# Mutational analysis of a nanobody against a Rap1a domain protein

The starting design is a 123-residue nanobody (VHH) that sits across helices and loops of its target, a Rap1a immunity protein domain-containing protein from Pseudomonadota. All structures and binding effects are computed, not measured, and may be in error.

Target sequence: MIRYFLPLAACLAGGNAHAYEARELLEDCRAAERFYAGEKTGGDTLAALRSGRCIAYVAGFADGYAVSDYLTEKIGVRLNAFCLPQDRELSRRLVRAVVIHVERVPPETTMSTANLVAGALAKAFPCPEPAPEKAASKESEKPPAKLERTR

Starting design: QLQLVETGGGLVKPGGSLRLSCVVSGFSVFLYWTAWVRQAPGKELEWVSRIRQLLGKTYYEDSVKGRFTISTDNAKNTLYLQMSSLKPEDTAVYYCARLLIDIKKGTYYIDHWGQGTQVTVSS

Computed backbone of the complex, before any changes:
Amino acid sequence: MIRYFLPLAACLAGGNAHAYEARELLEDCRAAERFYAGEKTGGDTLAALRSGRCIAYVAGFADGYAVSDYLTEKIGVRLNAFCLPQDRELSRRLVRAVVIHVERVPPETTMSTANLVAGALAKAFPCPEPAPEKAASKESEKPPAKLERTR
Amino acid sequence: QLQLVETGGGLVKPGGSLRLSCVVSGFSVFLYWTAWVRQAPGKELEWVSRIRQLLGKTYYEDSVKGRFTISTDNAKNTLYLQMSSLKPEDTAVYYCARLLIDIKKGTYYIDHWGQGTQVTVSS
Repeated sequence: MIRYFLPLAACLAGGNAHAYEARELLEDCRAAERFYAGEKTGGDTLAALRSGRCIAYVAGFADGYAVSDYLTEKIGVRLNAFCLPQDRELSRRLVRAVVIHVERVPPETTMSTANLVAGALAKAFPCPEPAPEKAASKESEKPPAKLERTR
Repeated sequence: QLQLVETGGGLVKPGGSLRLSCVVSGFSVFLYWTAWVRQAPGKELEWVSRIRQLLGKTYYEDSVKGRFTISTDNAKNTLYLQMSSLKPEDTAVYYCARLLIDIKKGTYYIDHWGQGTQVTVSS
């Protein structure tokens, strides 16, 4: 009776936003690198769209991180995932970092595109390390409310 | 809500192996520092190992180097501790934990813990 749910399958296909895949981001960011290198797109609207999509994505990612880092700073926490320089060429450097990192990722990866970009930026823009491991081992917070222990 | 759940503890003979698992919900094991800590009977808590896969960094306490391996599985959002060449002094309750960085001190602290899993190494 209910064996003709073609509309449901179509909705599911459309509903899966075809989330911005890592390979798609890599292709777009390669187009952005050609743009930064001075390649003329010459009426190739697809190349312009790909370049713009990459640049907007990575710049938006960096801005979102900066907002998140500012908010967590207000509650006394440092994210310390990556440390972006104040640099007029930041967008170009973000794109380069993404291309270098993502092109090395196995195609079978299960990591989200956002996590791959985070990894790219973490490698390209490392932060200073927190205090030495000894300090961390002594400064841990107390464990959860009482565990029942024998002895 | 943040939750960390340890499993895989048990009784094992000296020289044996055991793999602990910590299933995490509410945050990403890829993005944050996570750790294994332990408490032996009558002793203070001690660090065992910590990892932040985002940075590709791991650390081990000297007493477990070469015997224990910390890892993550990002698809399952799970932290592991592979323990080999176990000794009676490894007997403890093992906890997985999330670490944050205190902005003023610049040091790690634990903001969430699991309930723990007992590891007993005995003849």

Numbering is sequential along each chain and follows no antibody scheme. All three of the binder's complementarity-determining regions (CDRs) meet the target. In CDR1, Phe30 rests on target Met111 and Asn115. In CDR2, Leu54 covers target Ala81, Ala118 and Ala122, Arg52 hydrogen bonds to the target backbone, and Arg50 and Lys57 form salt bridges. CDR3 runs along a target loop, where binder Ile101 and Ile103 make main-chain hydrogen bonds with target Arg78 and Gly76, respectively.

## 1. Gly56 to Glu and Tyr109 to Leu

With Gly56 to Glu in CDR2 and Tyr109 to Leu in CDR3, predicted affinity increases over the starting design. Gly56 has no steady partner, whereas Glu56 forms a salt bridge with target Lys123. Either side chain at 109 only grazes target Val77. The new charge pair is a plausible cause, but the pose shifts and neither mutation is tested alone. This mutant becomes the current lead.

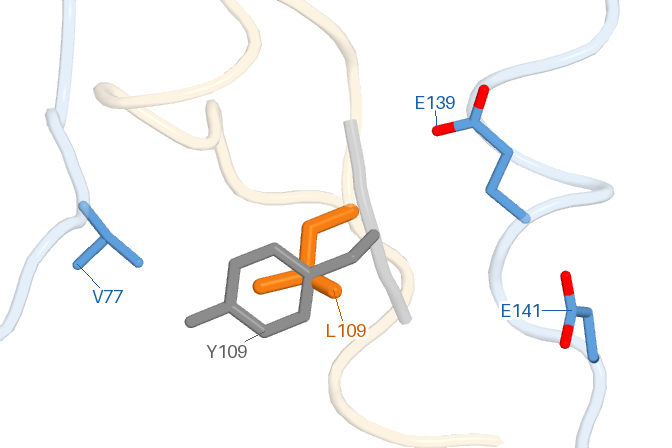
Tyr109 to Leu beside target Val77, Glu139 and Glu141, with the old side chain gray, the new one orange and target residues blue. The close-ups each come from a single predicted structure, whose polar contacts are dashed; the text follows the consensus of the predictions, so the two can differ.

## 2. Arg52 to Asn and Asp102 to Glu

Arg52 to Asn in CDR2, paired with Asp102 to Glu in CDR3, is predicted to bind far worse. In the current lead, Arg52 hydrogen bonds to the backbone of target Leu79 and Asn80 and lies against Ala81, while binder Asp102 just brushes target Gly76. The mutant cannot be placed reliably. Asparagine may be too short to reach the target loop, although Glu102 could also contribute. Neither mutation is kept.

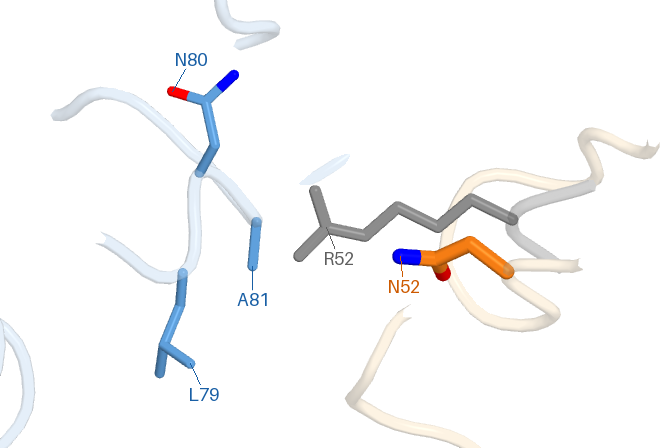
Arg52 to Asn, with target Leu79, Asn80 and Ala81.

## 3. Leu100 to Trp

Leu100 to Trp in CDR3 is predicted to stabilize the complex. Leucine contacts only target Val77, while tryptophan extends over Thr72, Val77, Arg78 and Leu79, so its broad ring probably buries more nonpolar surface. The pose also moves, bringing binder Leu45, Trp47 and Arg52 against target Pro143, Glu141 and Leu79, respectively. Trp100 joins the current lead.

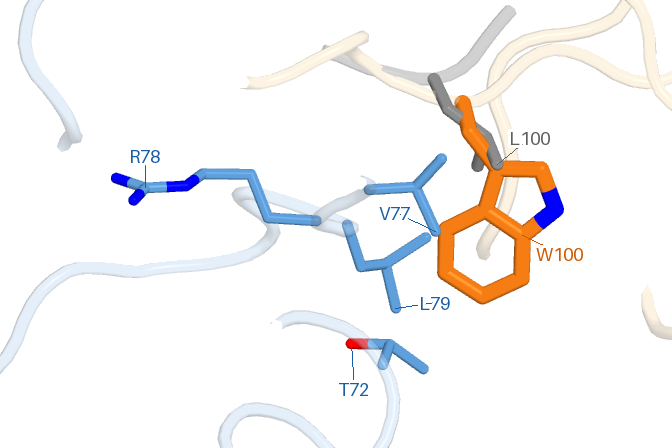
Leu100 to Trp, with target Thr72, Val77, Arg78 and Leu79.

## 4. Phe30 to Thr

Predicted affinity decreases sharply with Phe30 to Thr in CDR1. The phenyl ring lies against target Met111 and Asn115, and without it no dependable binding pose emerges. A small, polar threonine probably cannot cover the same surface. Phe30 stays.

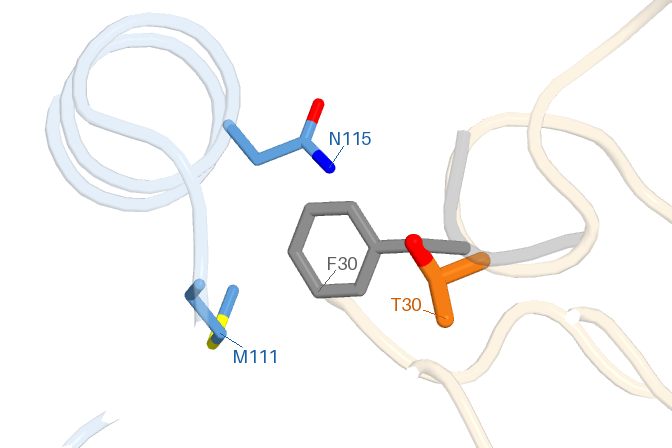
Phe30 to Thr, overlaid on the current lead's pose, with target Met111 and Asn115.

## 5. Lys57 to Glu

The CDR2 charge reversal Lys57 to Glu is predicted to be harmful. Lysine forms a salt bridge with target Glu129, but glutamate finds no steady partner, plausibly because like charges repel. In the shifted pose, binder Leu55 meets target Ala122, while binder Leu45, Trp47 and Arg52 leave target Pro143, Glu141 and Ala81, respectively. The current lead keeps Lys57.

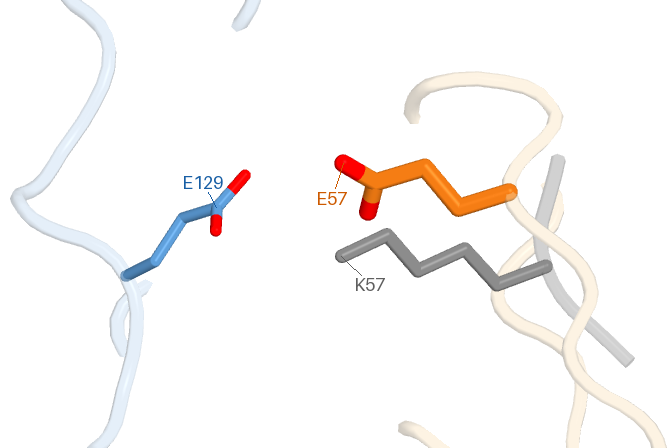
Lys57 to Glu, with target Glu129.

## 6. Ile101 to Leu and Tyr108 to His

Ile101 to Leu and Tyr108 to His, both in CDR3, are together predicted to destabilize the complex severely. Ile101 pairs with the backbone of target Arg78 and nestles against Arg78, Asn80 and Pro130. Binder Tyr108 only skims target Pro130, Glu141 and Pro144. The mutant's placement is uncertain. Leucine's different branching might disturb the backbone pairing, but its effect cannot be separated from that of His108. Both are dropped.

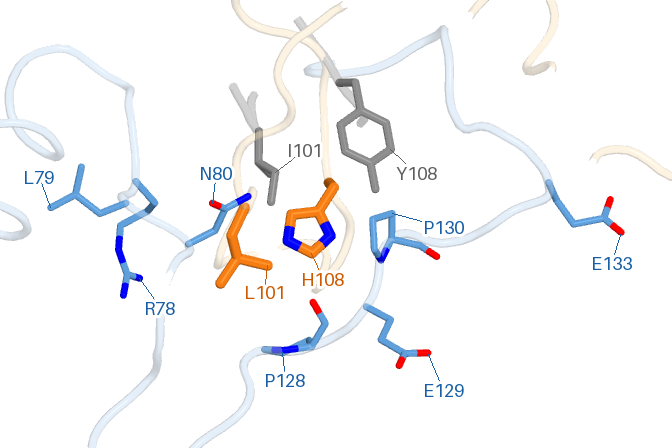
Ile101 to Leu and Tyr108 to His, with target residues including Arg78, Asn80 and Pro130.

## 7. Ile103 to Val

Ile103 to Val in CDR3 is predicted to be harmless, leaving affinity about the same. Valine keeps the main-chain hydrogen bond to target Gly76 and the packing against Gly76, Val77 and Arg78, but no longer reaches Glu73. Elsewhere, binder Trp47 picks up target Ser140. A smaller β-branched hydrophobic side chain appears sufficient here. With no clear gain, the current lead retains Ile103.

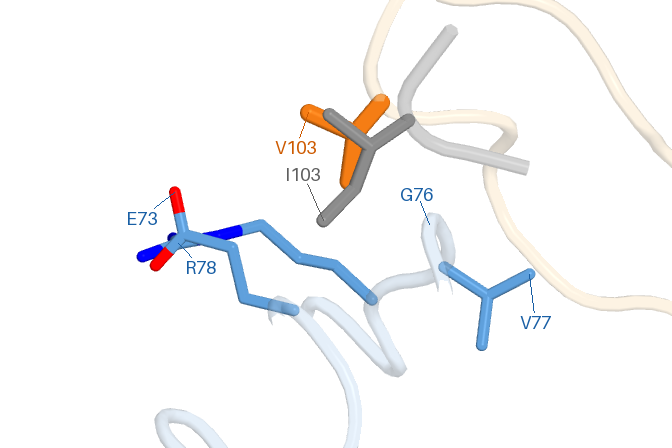
Ile103 to Val, with target Glu73, Gly76, Val77 and Arg78.

## 8. Arg52 to Met and Tyr108 to Trp

Combining Arg52 to Met in CDR2 with Tyr108 to Trp in CDR3 leaves predicted affinity essentially unchanged. Methionine gives up arginine's hydrogen bonds to the target backbone but still lies against target Leu79 and Ala81. Trp108 trades tyrosine's glancing contacts for packing against target Glu133. The hydrogen bonds at 52 thus seem dispensable in this combination, though the two mutations could offset each other. Neither is carried forward.

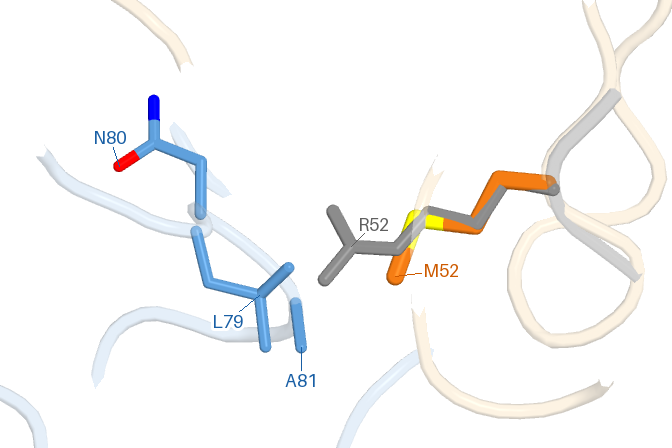
Arg52 to Met, with target Leu79, Asn80 and Ala81.

## 9. Ile103 to Arg

The Ile103 to Arg mutant is predicted to bind much worse. Isoleucine fits against target Glu73 and the loop from Gly76 to Arg78, whereas the mutant has no trustworthy pose. A long, positive side chain may be poorly accommodated beside target Arg78, despite the acidic residue nearby. The current lead is unchanged.

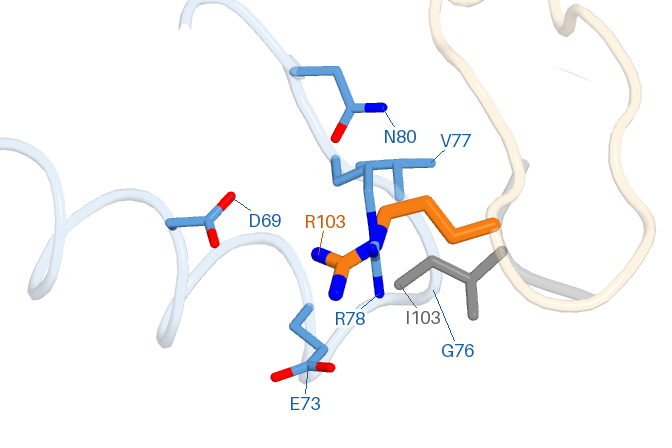
Ile103 to Arg, overlaid on the current lead's pose, with target residues including Asp69, Glu73 and Arg78.

## 10. Asp111 to Glu

Asp111 to Glu in CDR3 causes a large decrease in predicted affinity. Asp111 hydrogen bonds to target Thr150 through its backbone, which glutamate could in principle also do, yet the mutant settles into no reliable pose. The contacts do not explain this loss. Asp111 is retained.

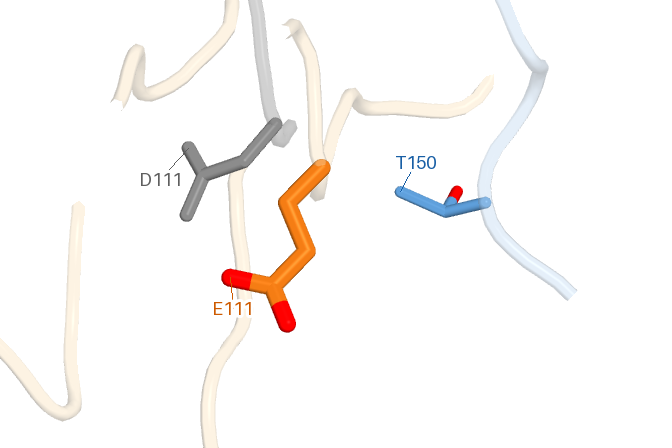
Asp111 to Glu, with target Thr150.

## 11. Ile103 to Gln

Ile103 to Gln is predicted to be very harmful and is not kept. Isoleucine's packing and backbone pairing at target Gly76 give way to a poorly defined complex. Because glutamine is neutral, charge alone is unlikely to explain the sensitivity of this CDR3 site. Like arginine, glutamine is polar, flexible and lacks a β-branch, any of which may matter.

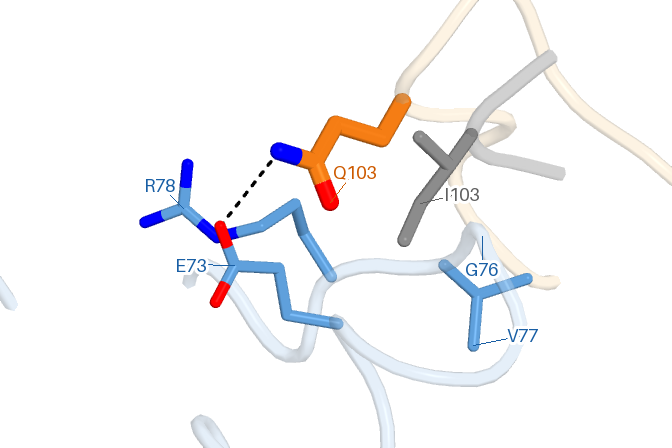
Ile103 to Gln, with target Glu73, Gly76, Val77 and Arg78.

## 12. Ile103 to Met

With Ile103 to Met, predicted affinity decreases, though less than with arginine or glutamine. Methionine touches the same target residues as isoleucine and keeps the hydrogen bond to target Gly76, so the contacts alone do not account for the difference. The substitutions at this site suggest that nonpolar character preserves the pose, while β-branching may help hold the backbone extended for pairing. Ile103 remains.

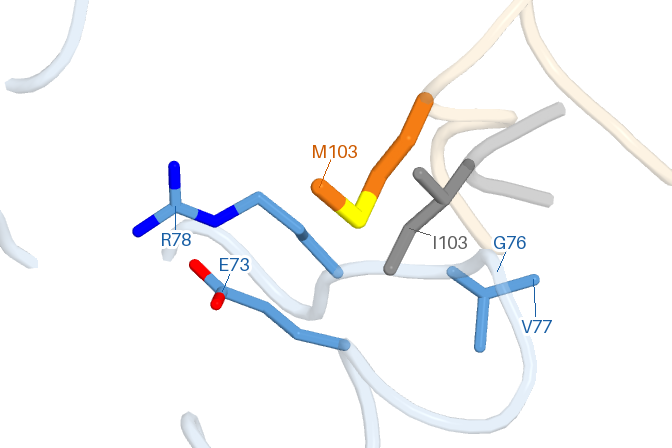
Ile103 to Met, with target Glu73, Gly76, Val77 and Arg78.

## 13. Tyr108 to Trp

On its own, Tyr108 to Trp is predicted to destabilize the complex strongly. Where tyrosine makes only light contact, tryptophan presses against target Pro130 and Glu133, but the pose shifts and binder Trp47 loses target Glu141. The larger ring may push the binder into a poorer fit. Its tolerance alongside Met52 in mutant 8 suggests that the outcome depends on position 52. The current lead keeps Tyr108.

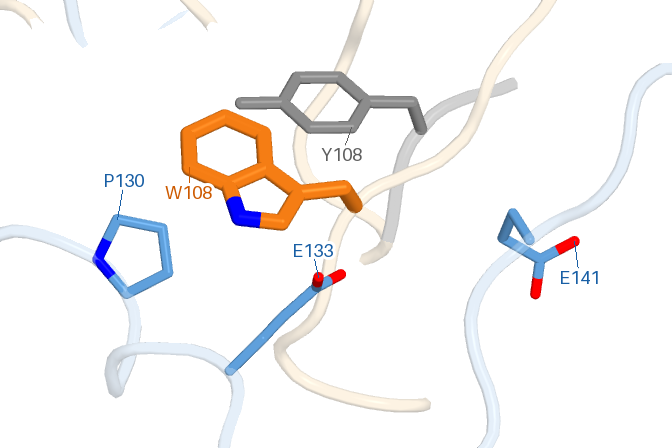
Tyr108 to Trp, with target Pro130, Glu133 and Glu141.

## 14. Phe30 to Leu and Ile110 to Glu

A mutant carrying Phe30 to Leu in CDR1 and Ile110 to Glu in CDR3 is predicted to bind far worse. It removes the ring that rests on target Met111 and Asn115, and adds a charge where Ile110 grazes target Pro143 and Pro144. No convincing pose results. The loss echoes Phe30 to Thr, but either mutation could be responsible, and both are discarded.

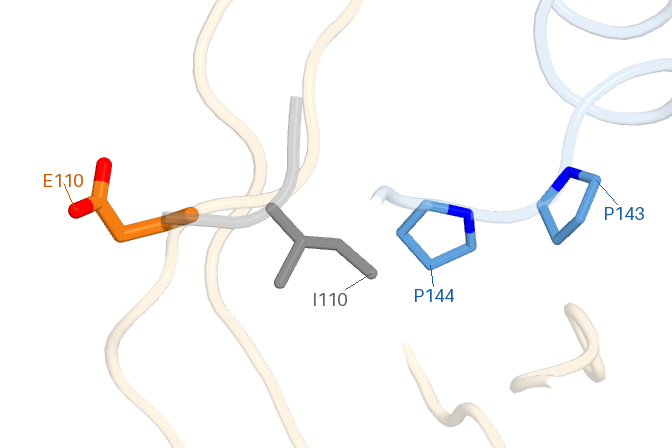
Ile110 to Glu, with target Pro143 and Pro144.

## 15. Leu31 to Trp

Leu31 to Trp in CDR1 is predicted to be helpful. Leucine scarcely reaches target Leu79, Asn115 and Ala118. Tryptophan settles among target Phe61, Tyr65, Leu79, Ala81, Phe82 and Ala118, and hydrogen bonds to Asn115. The indole appears to fill an aromatic, hydrophobic pocket while offering a polar NH group. The pose shifts, and binder Leu45, Trp47 and Arg52 lose their respective contacts with target Pro143, Glu141 and Ala81, a cost the pocket seems to outweigh. This mutant becomes the current lead.

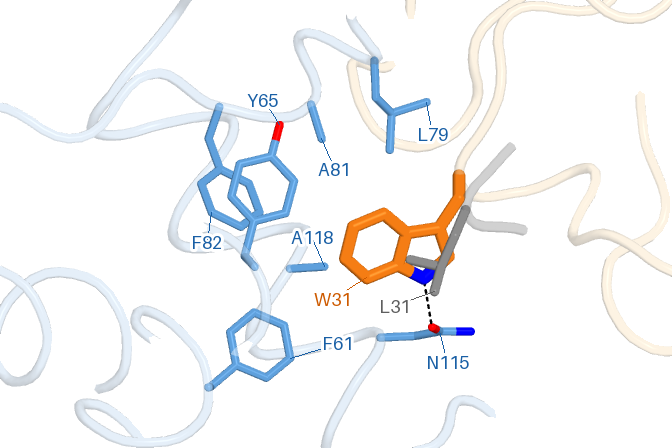
Leu31 to Trp, with target Phe61, Tyr65, Leu79, Ala81, Phe82, Asn115 and Ala118.

## 16. Arg50 to His

Predicted affinity decreases with Arg50 to His in CDR2. In the current lead, Arg50 only brushes target Pro132 and Ala136, and histidine has no steady contact, so the effect may be indirect. As the pose moves, target Glu129 exchanges binder Lys57 for Arg52 and Tyr108. Target Leu79 also loses its packing with binder Trp31 and its hydrogen bond from Arg52. Arg50 stays.

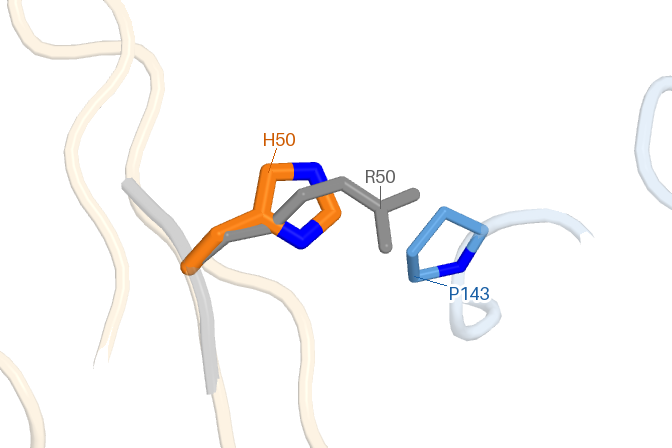
Arg50 to His, with the current lead overlaid on the mutant's pose and target Pro143 drawn.

## 17. Tyr108 to Phe

Tyr108 to Phe in CDR3 is predicted to bind about as well as the current lead. Tyrosine rests on target Pro130, while phenylalanine, in a shifted pose, lightly touches target Glu141. Binder Leu45 regains target Pro143. The hydroxyl seems to matter little overall, and the mutation is not adopted.

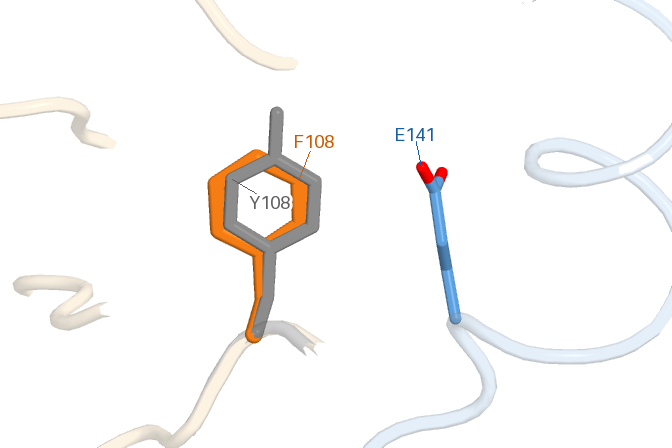
Tyr108 to Phe, with the current lead overlaid on the mutant's pose and target Glu141 drawn.

## Final design

Mutant 15 is the best of the series, carrying Leu31 to Trp, Gly56 to Glu, Leu100 to Trp and Tyr109 to Leu. It is predicted to bind far better than the starting design, and its interface is modelled with confidence.

Final sequence: QLQLVETGGGLVKPGGSLRLSCVVSGFSVFWYWTAWVRQAPGKELEWVSRIRQLLEKTYYEDSVKGRFTISTDNAKNTLYLQMSSLKPEDTAVYYCARLWIDIKKGTYLIDHWGQGTQVTVSS

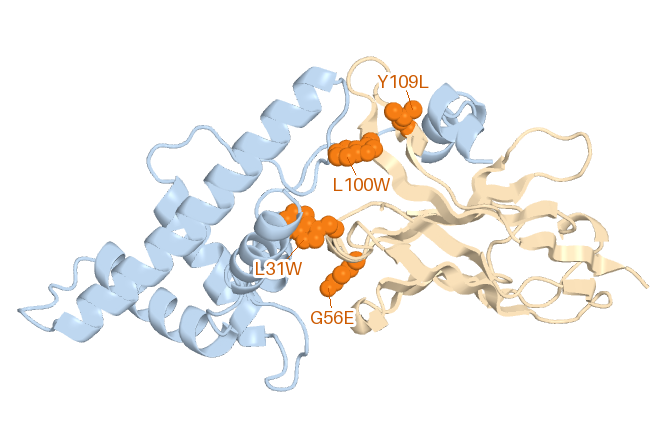
The final complex, with the target pale blue, the binder pale orange and side chains that differ from the start as orange spheres.

## What the target wants from a binder

The predictions favor large aromatic side chains where the target offers nonpolar surface: Trp31 in the pocket lined by target Phe61, Tyr65 and Phe82, Trp100 over target Val77 and Leu79, and Phe30 on target Met111. They also favor CDR3 backbone pairing with target Gly76 and Arg78, with isoleucine or valine at binder position 103. Binder Ile101 shares this pairing, although it is never varied alone.

In CDR2, the favored pattern is charge complementarity, with Lys57 opposite target Glu129 and, less certainly, Glu56 opposite target Lys123. Arginine is preferred to histidine at binder position 50, and position 52 appears to suit a long side chain that reaches target Leu79.

The predictions argue against threonine at binder position 30, a negative charge at 57, long or polar side chains at 103, and glutamate at 111. Added bulk is not always favored: position 108 accepts tyrosine or phenylalanine, but tryptophan is strongly disfavored there when Arg52 is present.